A phenylalanine juts from one helix of the target, a SAM-dependent methyltransferase from Propionibacteriaceae, into a site lined with leucines and arginines. Facing it is a 79-residue minibinder. All structures and outcomes here are computed predictions, untested by experiment.

Target sequence: MSAQRAAAQCWQAIAAVLTGERPEPPARPDWRADSVADWLVSLGWDRQALGERRRHCQQERLVWPDRLPDDLASGLEFARYSALLAEVRRLLGVDGLPSAIHHGPRIIGPAEERLLREVPPHSVQS

Starting binder: SLSEEQREKFRRFLFELAESDNPSLMKPEISEEELAEIFRELGIEDAREAARRIISAIQDPENTAEDIQRIARRLILLQ

Backbone model:
Amino acid sequence: MSAQRAAAQCWQAIAAVLTGERPEPPARPDWRADSVADWLVSLGWDRQALGERRRHCQQERLVWPDRLPDDLASGLEFARYSALLAEVRRLLGVDGLPSAIHHGPRIIGPAEERLLREVPPHSVQS
Amino acid sequence: SLSEEQREKFRRFLFELAESDNPSLMKPEISEEELAEIFRELGIEDAREAARRIISAIQDPENTAEDIQRIARRLILLQ
Repeated sequence: MSAQRAAAQCWQAIAAVLTGERPEPPARPDWRADSVADWLVSLGWDRQALGERRRHCQQERLVWPDRLPDDLASGLEFARYSALLAEVRRLLGVDGLPSAIHHGPRIIGPAEERLLREVPPHSVQS
Repeated sequence: SLSEEQREKFRRFLFELAESDNPSLMKPEISEEELAEIFRELGIEDAREAARRIISAIQDPENTAEDIQRIARRLILLQ
């Protein structure tokens, strides 16, 4: 997969999970979060529109960000995608947790915590 | 070691959880059995119980999204 096709896939994936739409990315996508954010704004998905969608999904108990479509997930450079997505969300004001999130009791048990701390040596070094 | 198919499925599972506002509403694409096999390949002790507990924690609406995201981010470090 060419570098431009890998970037285009990530741009489409970011748009899909944030907006539910699959707009065609520009001819020369790069890996800069400000480029992706500007593109989404040019399509009408600015801070306000994304914030409204996020809040709507929370109120209606819908998954957001949306699940990746299968074809966009296949072969995706997940670490690059995730880093790019996180920065785009920050630039567009939809990072972190929503202001009206559900705060239930913390029920992550000691076994889950122990699992995360006592993973075999390669969890520390590969 | 993990097959490429297992690695991609695991990455998708973890990264989607790490980004989700409401992970308890997500239906995992990975089964408990598949997750257990992945944990076994990664050398996690008691892999079946660990997989069961992770799936149960994700699906429990009493857990906050922040708690589930934290678990997902730590599991990403196992890769």

The binder's first helix lies across that phenylalanine, Phe78. The following loop meets the target's Trp64, Arg54 and Arg89, while the third and fourth helices reach the target's Leu115 and Leu116. Each design makes replacements in the incumbent, the best binder so far, and is compared with it.

## Design 1

Suppose someone swaps in E19F+D21E. Would that be an upgrade for binding? No, it is a large predicted downgrade.

In the starting binder, first-helix Glu19 hydrogen-bonds to the target's Ser82 and pairs with its Arg89. Loop residue Asp21 forms salt bridges with the target's Arg54 and Arg89. After the replacements, the binder cannot be placed reliably. Disturbing these charge pairs is a plausible cause, but neither replacement can be blamed alone. The starting binder remains the incumbent.

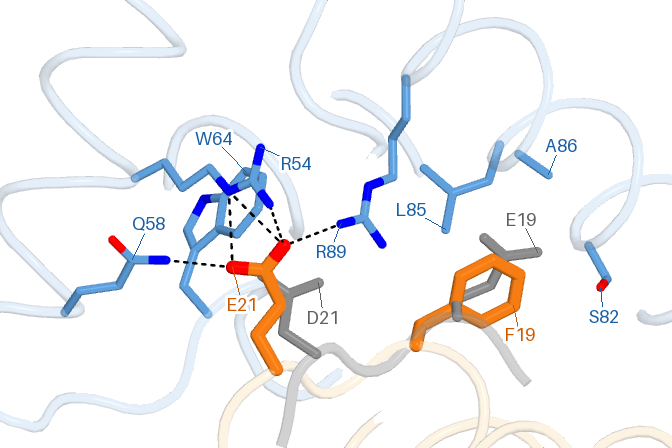
E19F+D21E near target Arg54, Trp64, Ser82 and Arg89, with old side chains gray, new ones orange and target residues blue. Each close-up shows one of several predicted models, with close polar atoms joined by dashes; the discussion ignores those that don't recur across predictions.

## Design 2

If we swap in F15Y+T64P, does the binder hold onto the target any differently? Yes, it is predicted to hold on better.

On the first helix, Tyr15 rests against the target's Phe78, Ala79 and Ser82, just as phenylalanine does. Loop residue Thr64 grazes the target's His102 and His103, whereas proline has no lasting contact. The binder shifts, and its Glu19, Arg53 and Ile54 each lose an interaction. Proline may stiffen the loop, but the contacts do not explain the gain. Both replacements carry forward.

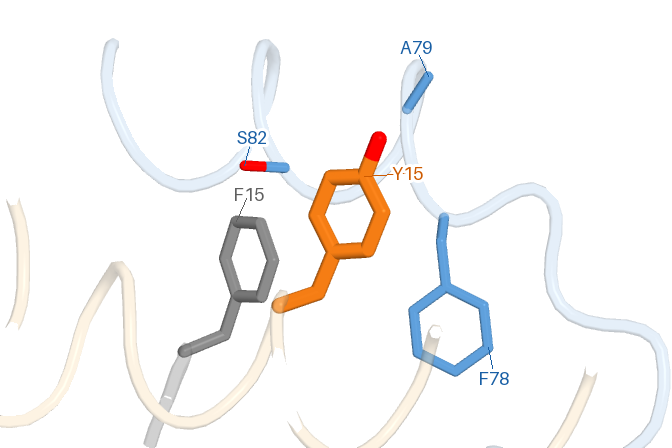
F15Y beside target Phe78, Ala79 and Ser82.

## Design 3

What is the effect of E8H+A18L on how well the binder recognises the target? Predicted recognition improves.

Both positions lie on the first helix. Glu8 only skims the target's Ala73, Ser74 and Gly75, but histidine settles against its Phe78, perhaps because one flat ring suits another. Leu18 just reaches the target's Ser82, which alanine does not. The interactions lost in Design 2 also return, so the credit cannot be divided. Both replacements join the incumbent.

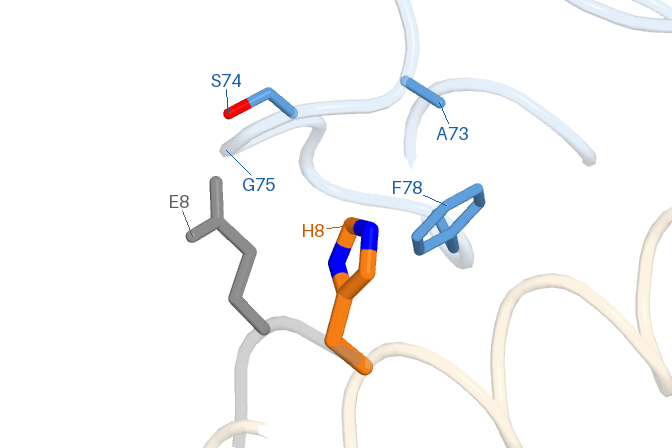
E8H with target Ala73, Ser74, Gly75 and Phe78.

## Design 4

In which direction does H8W+Q69G push binding? Nowhere; predicted binding stays about where it is.

Trp8 keeps a ring against the target's Phe78 and also reaches its Ala73. Gly69, on the fourth helix, gives up a faint contact with the target's Leu97. Elsewhere, the binder's Arg11 leaves that same Phe78, so the larger ring may simply trade one contact for another. The incumbent stands.

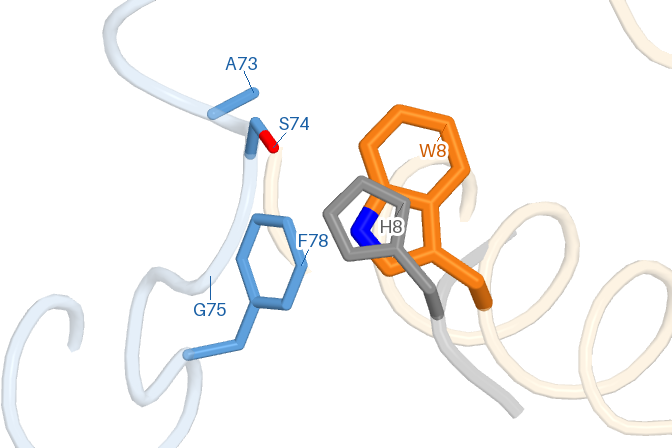
H8W near target Ala73 and Phe78.

## Design 5

Is the interaction with the target likely to be reinforced by Y15E+R53K? No, it is predicted to be badly undermined.

Glu15 still touches the target's Phe78 and hydrogen-bonds to its Ser82, but no longer covers its Ala79. On the third helix, Lys53 keeps arginine's charge while loosening contact with the target's Ala111. Putting a carboxylate in place of a ring on a largely nonpolar patch seems the likelier cost, although it is not tested alone. Neither replacement is kept.

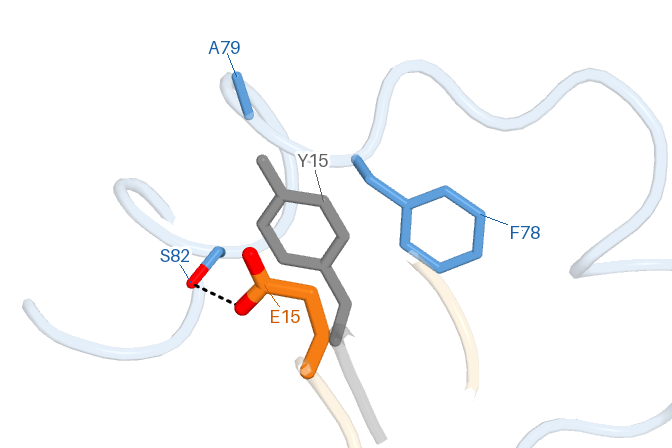
Y15E beside target Phe78, Ala79 and Ser82.

## Design 6

What is the verdict on R11E+I54F? The prediction is neutral.

First-helix position 11 leans on the target's Phe78 as either arginine or glutamate, suggesting that the side chain's carbon stem matters more than its charge. On the third helix, Phe54 exchanges isoleucine's packing against the target's Leu115 for a glancing touch on its Glu112. The incumbent is unchanged.

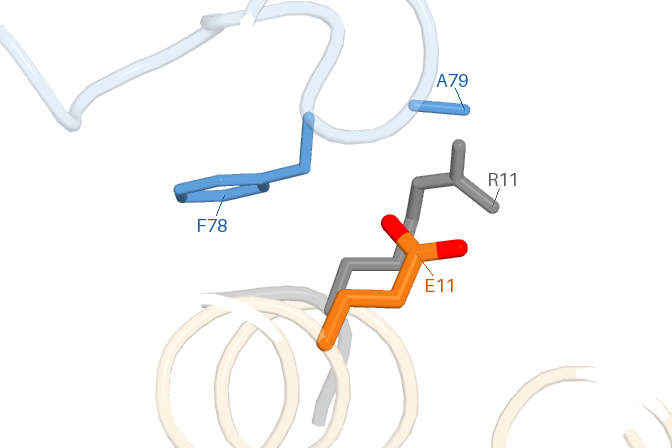
R11E with target Phe78 and Ala79.

## Design 7

Suppose someone swaps in R11F+I71Y. Would that be an upgrade? No, it is a predicted downgrade.

Phe11 preserves contact with the target's Phe78, while fourth-helix position 71 moves from the target's Glu112 to its Leu116. The binder resettles, gaining hydrogen bonds through His8 and Lys27 but lifting Arg53 off the target's Ala111. The added bulk may force a poorer fit, though the contacts single out neither ring. Both are dropped.

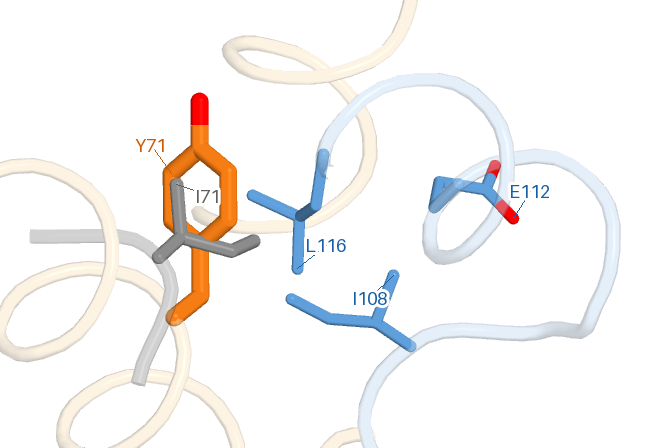
I71Y among target Ile108, Glu112 and Leu116.

## Design 8

If we swap in R70L, does the binder hold on any differently? Not really; its modelled hold is much as before.

Fourth-helix Arg70 lies against the target's Leu116, whereas the shorter leucine finds no regular partner. The binder's Ile54 and Pro64 also lose packing, which suggests that these contacts contribute little. The incumbent keeps arginine.

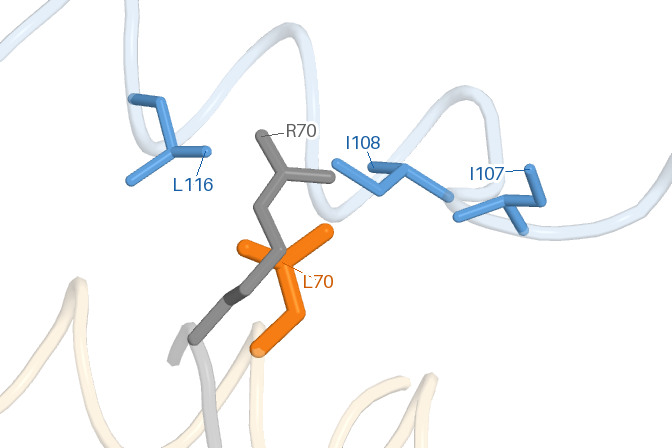
R70L near target Ile107, Ile108 and Leu116.

## Design 9

How does E19A affect the binder's recognition of the target? Recognition is predicted to improve.

Alanine gives up glutamate's hydrogen bond to the target's Ser82 and its packing against target Leu85, but retains the backbone hydrogen bond to target Arg89. Nearby, the binder's Glu16 gains contact with target Leu68. Alanine favors helices and avoids the cost of partly burying a charge, either of which could outweigh the lost contacts. A preference for small size would also fit Design 1. Ala19 enters the incumbent.

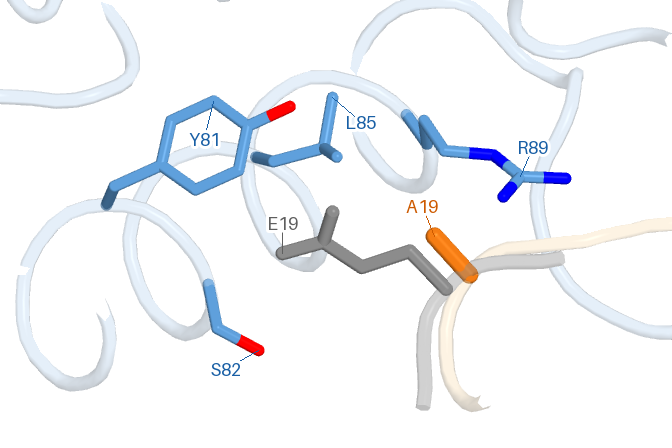
E19A with target Tyr81, Ser82, Leu85 and Arg89.

## Design 10

In which direction does H8R+Y15F push binding? Downward, according to the prediction.

Arg8 still meets the target's Phe78 and adds hydrogen bonds to the target backbone at Ala73 and Leu76. Phe15 touches the same residues as tyrosine, and the binder shifts. The contacts alone do not account for the decline, which could reflect the cost of ordering a flexible arginine, the missing hydroxyl, or both. His8 and Tyr15 stay in the incumbent.

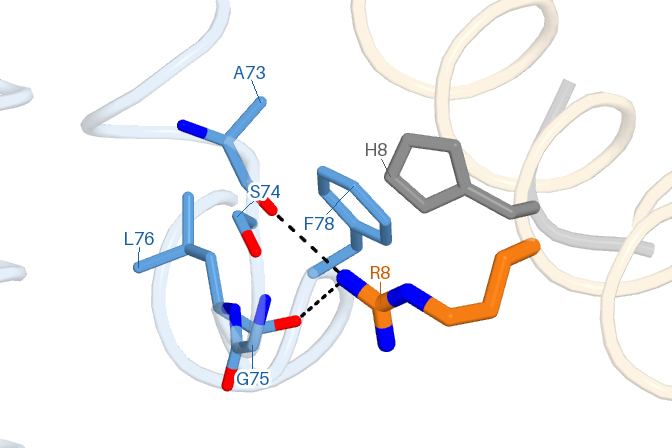
H8R beside target Ala73, Gly75, Leu76 and Phe78.

## Design 11

Is the interaction likely to be reinforced by D21T? No, it is expected to be undermined.

Thr21 preserves the loop's backbone hydrogen bond with the target's Trp64 and adds another bond to that residue's backbone. Being neutral, however, it cannot reproduce aspartate's salt bridges with the target's Arg54 and Arg89. Since this replacement comes alone, it is good evidence that the arginines favor a negative partner. The binder retains Asp21.

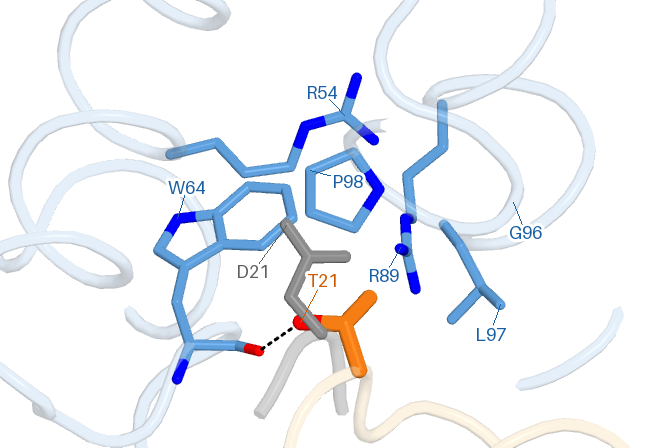
D21T among target Arg54, Trp64 and Arg89.

## Design 12

What is the verdict on R11T+E62N? The computed effect is neutral.

Thr11, though much shorter than arginine, still reaches the target's Phe78. In the loop before the fourth helix, Asn62 brushes the target's His102 where glutamate has no steady partner, and neighboring Asn63 gains a hydrogen bond to the backbone of target Ile107. These additions apparently count for little, and the incumbent stands.

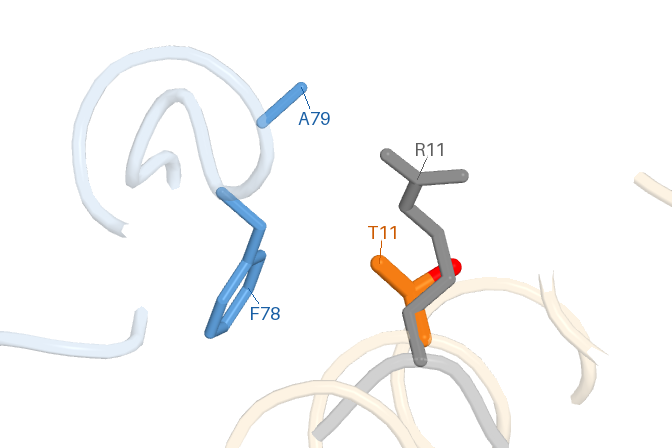
R11T near target Phe78 and Ala79.

## Design 13

Suppose someone swaps in Q6I+I54F. Would that upgrade binding? No, the prediction is more of a wash.

First-helix position 6 stays clear of the target as either residue. Phe54 loses isoleucine's contact with the target's Leu115, and the binder moves. As in Design 6, that contact appears dispensable. Neither replacement carries forward.

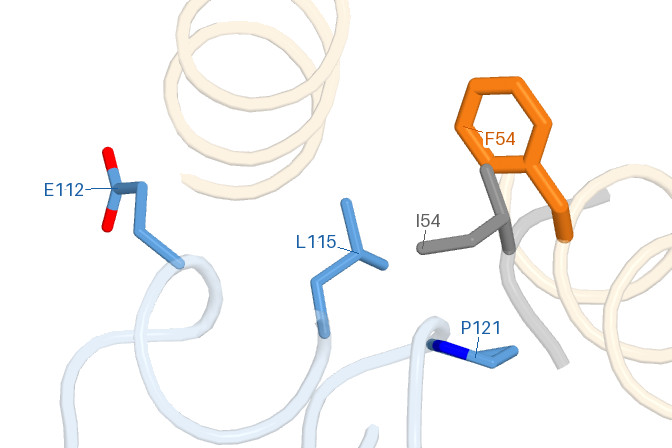
I54F with target Glu112, Leu115 and Pro121.

## Design 14

If we swap in S20A+I54F, does the binder's hold change? Not really; it is predicted to be about the same.

Loop position 20 skims the target's Trp64 and Pro65 with or without serine's hydroxyl. This time Phe54 does rest on the target's Leu115, and the binder's Ile71 reaches target Leu116. Even when it makes contact, the ring seems to offer nothing over isoleucine. The incumbent remains.

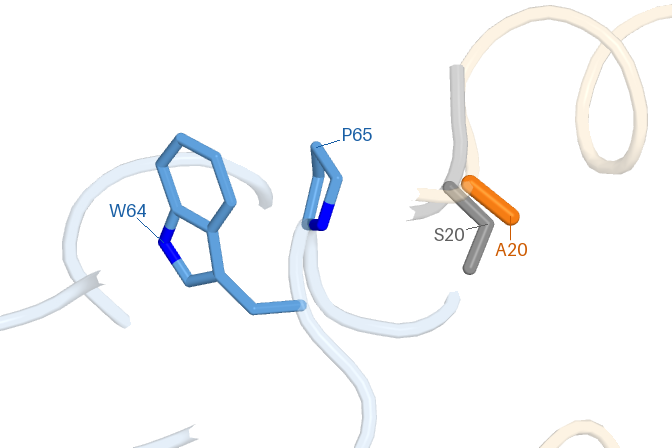
S20A beside target Trp64 and Pro65.

## Design 15

What does R11T+S20A do to recognition of the target? Modelled recognition looks essentially the same.

Thr11 maintains arginine's contact with the target's Phe78, and Ala20, like serine, lightly touches its Trp64 and Pro65. Both replacements have now appeared in different neutral pairings, making real tolerance likelier than chance cancellation. Neither is adopted.

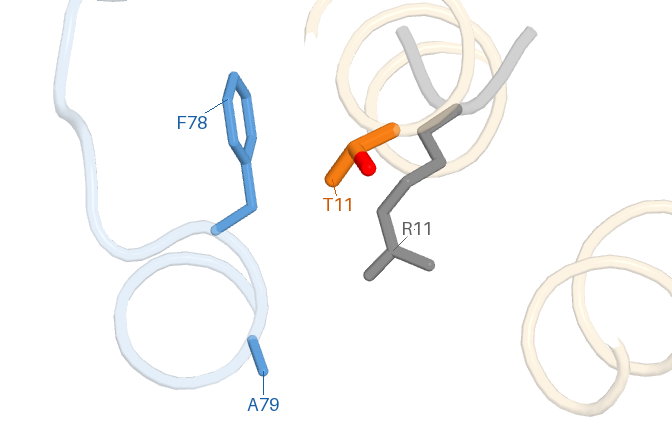
R11T with target Phe78 and Ala79.

## Design 16

In which direction does R53N+E62A push binding? Nowhere; computed binding stays put.

Arg53 of the binder lies against the target's Ala111, whereas asparagine touches and hydrogen-bonds to its Glu112. Position 62 remains without a lasting partner. A surface hydrogen bond competes with water, which may be why the exchange gains nothing. The incumbent is retained.

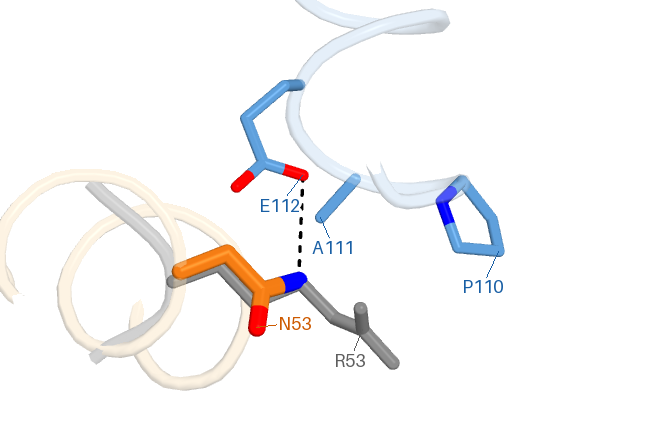
R53N near target Pro110, Ala111 and Glu112.

## Design 17

Is the interaction likely to be reinforced by H8E+Y15F? No, it is predicted to be undermined.

Both positions return to their starting residues. Glu8 leaves the target's Phe78 to hydrogen-bond with the backbone of its Gly75, while Phe15 keeps tyrosine's contacts. Design 10 also removes the histidine and the hydroxyl together, so at least one probably matters, but their effects cannot be separated. The incumbent keeps both.

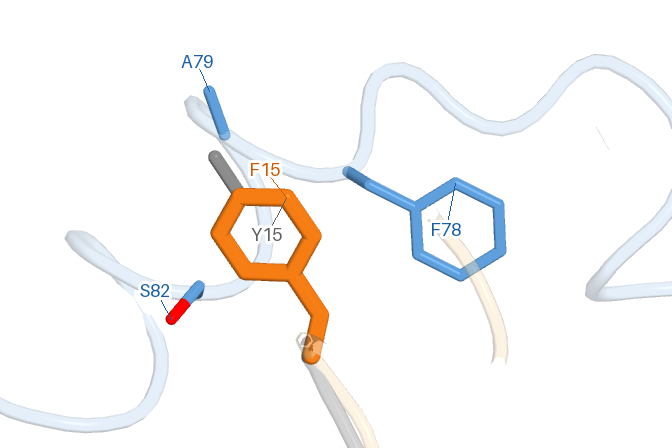
Y15F beside target Phe78, Ala79 and Ser82.

## Design 18

What is the verdict on Q6V? It is predicted to be neutral.

Neither glutamine nor valine engages the target from this first-helix position, so the added nonpolar surface presumably has nothing to cover. The binder's Glu16 loses its packing against target Leu68 without evident cost. Gln6 stays in the incumbent.

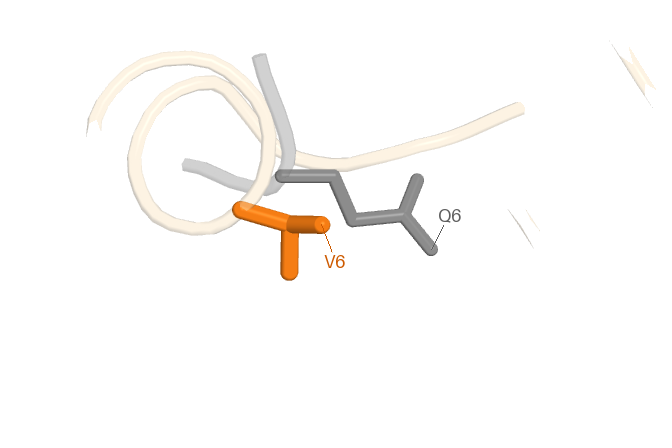
Q6V, with no target residue close enough to draw.

## Design 19

Suppose someone swaps in E29D+I44Y. Would that be an upgrade for binding? No, it is a predicted wash.

Both positions lie in loops. Asp29 preserves the salt bridge to the target's Arg67 but approaches the like charge of its Asp70. Tyr44 trades isoleucine's contact with target Leu115 for one with target Val119. Keeping the charge pair and exchanging nonpolar partners may leave the balance intact. The incumbent stands.

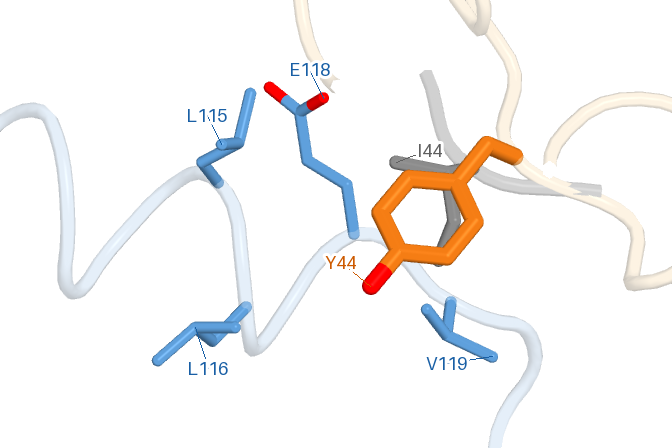
I44Y among target Leu115, Leu116, Glu118 and Val119.

## What the target favors

The best binder overall is Design 9, which carries E8H+F15Y+A18L+E19A+T64P and is predicted to bind far better than the starting one.

Final binder: SLSEEQRHKFRRFLYELLASDNPSLMKPEISEEELAEIFRELGIEDAREAARRIISAIQDPENPAEDIQRIARRLILLQ

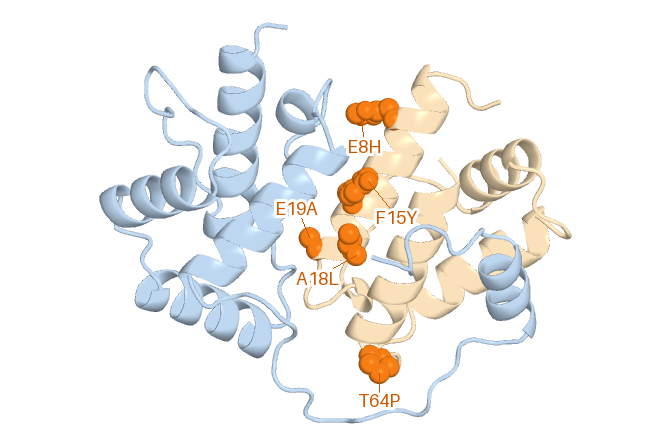
The final complex, with the target pale blue, the binder pale orange and side chains that differ from the start as orange spheres.

The predictions favor a first helix that sets rings against the target's Phe78: histidine at binder position 8, where tryptophan also appears tolerated, and tyrosine at 15. Leu18 and Pro64 enter the binder alongside those rings, so their separate contributions are unknown. The clearest preferences, each tested alone, are for small alanine over glutamate at 19 and for aspartate over threonine at 21, facing the target's Arg54 and Arg89.

The binder's Arg12, Glu16 and Asn22 hydrogen-bond to the target's loop backbone between Leu62 and Leu68, but are never varied. Binder positions 6, 20, 54, 62 and 70 tolerate the replacements tried, as does 11 for glutamate or threonine, and either acid at 29 pairs with the target's Arg67.

The predictions argue against removing the charge at binder position 21 or giving up His8 and Tyr15 together. Less certainly, because the evidence comes from paired replacements, they disfavor an acid at 15, a bulky ring at 19 with a longer acid at 21, and rings at both 11 and 71.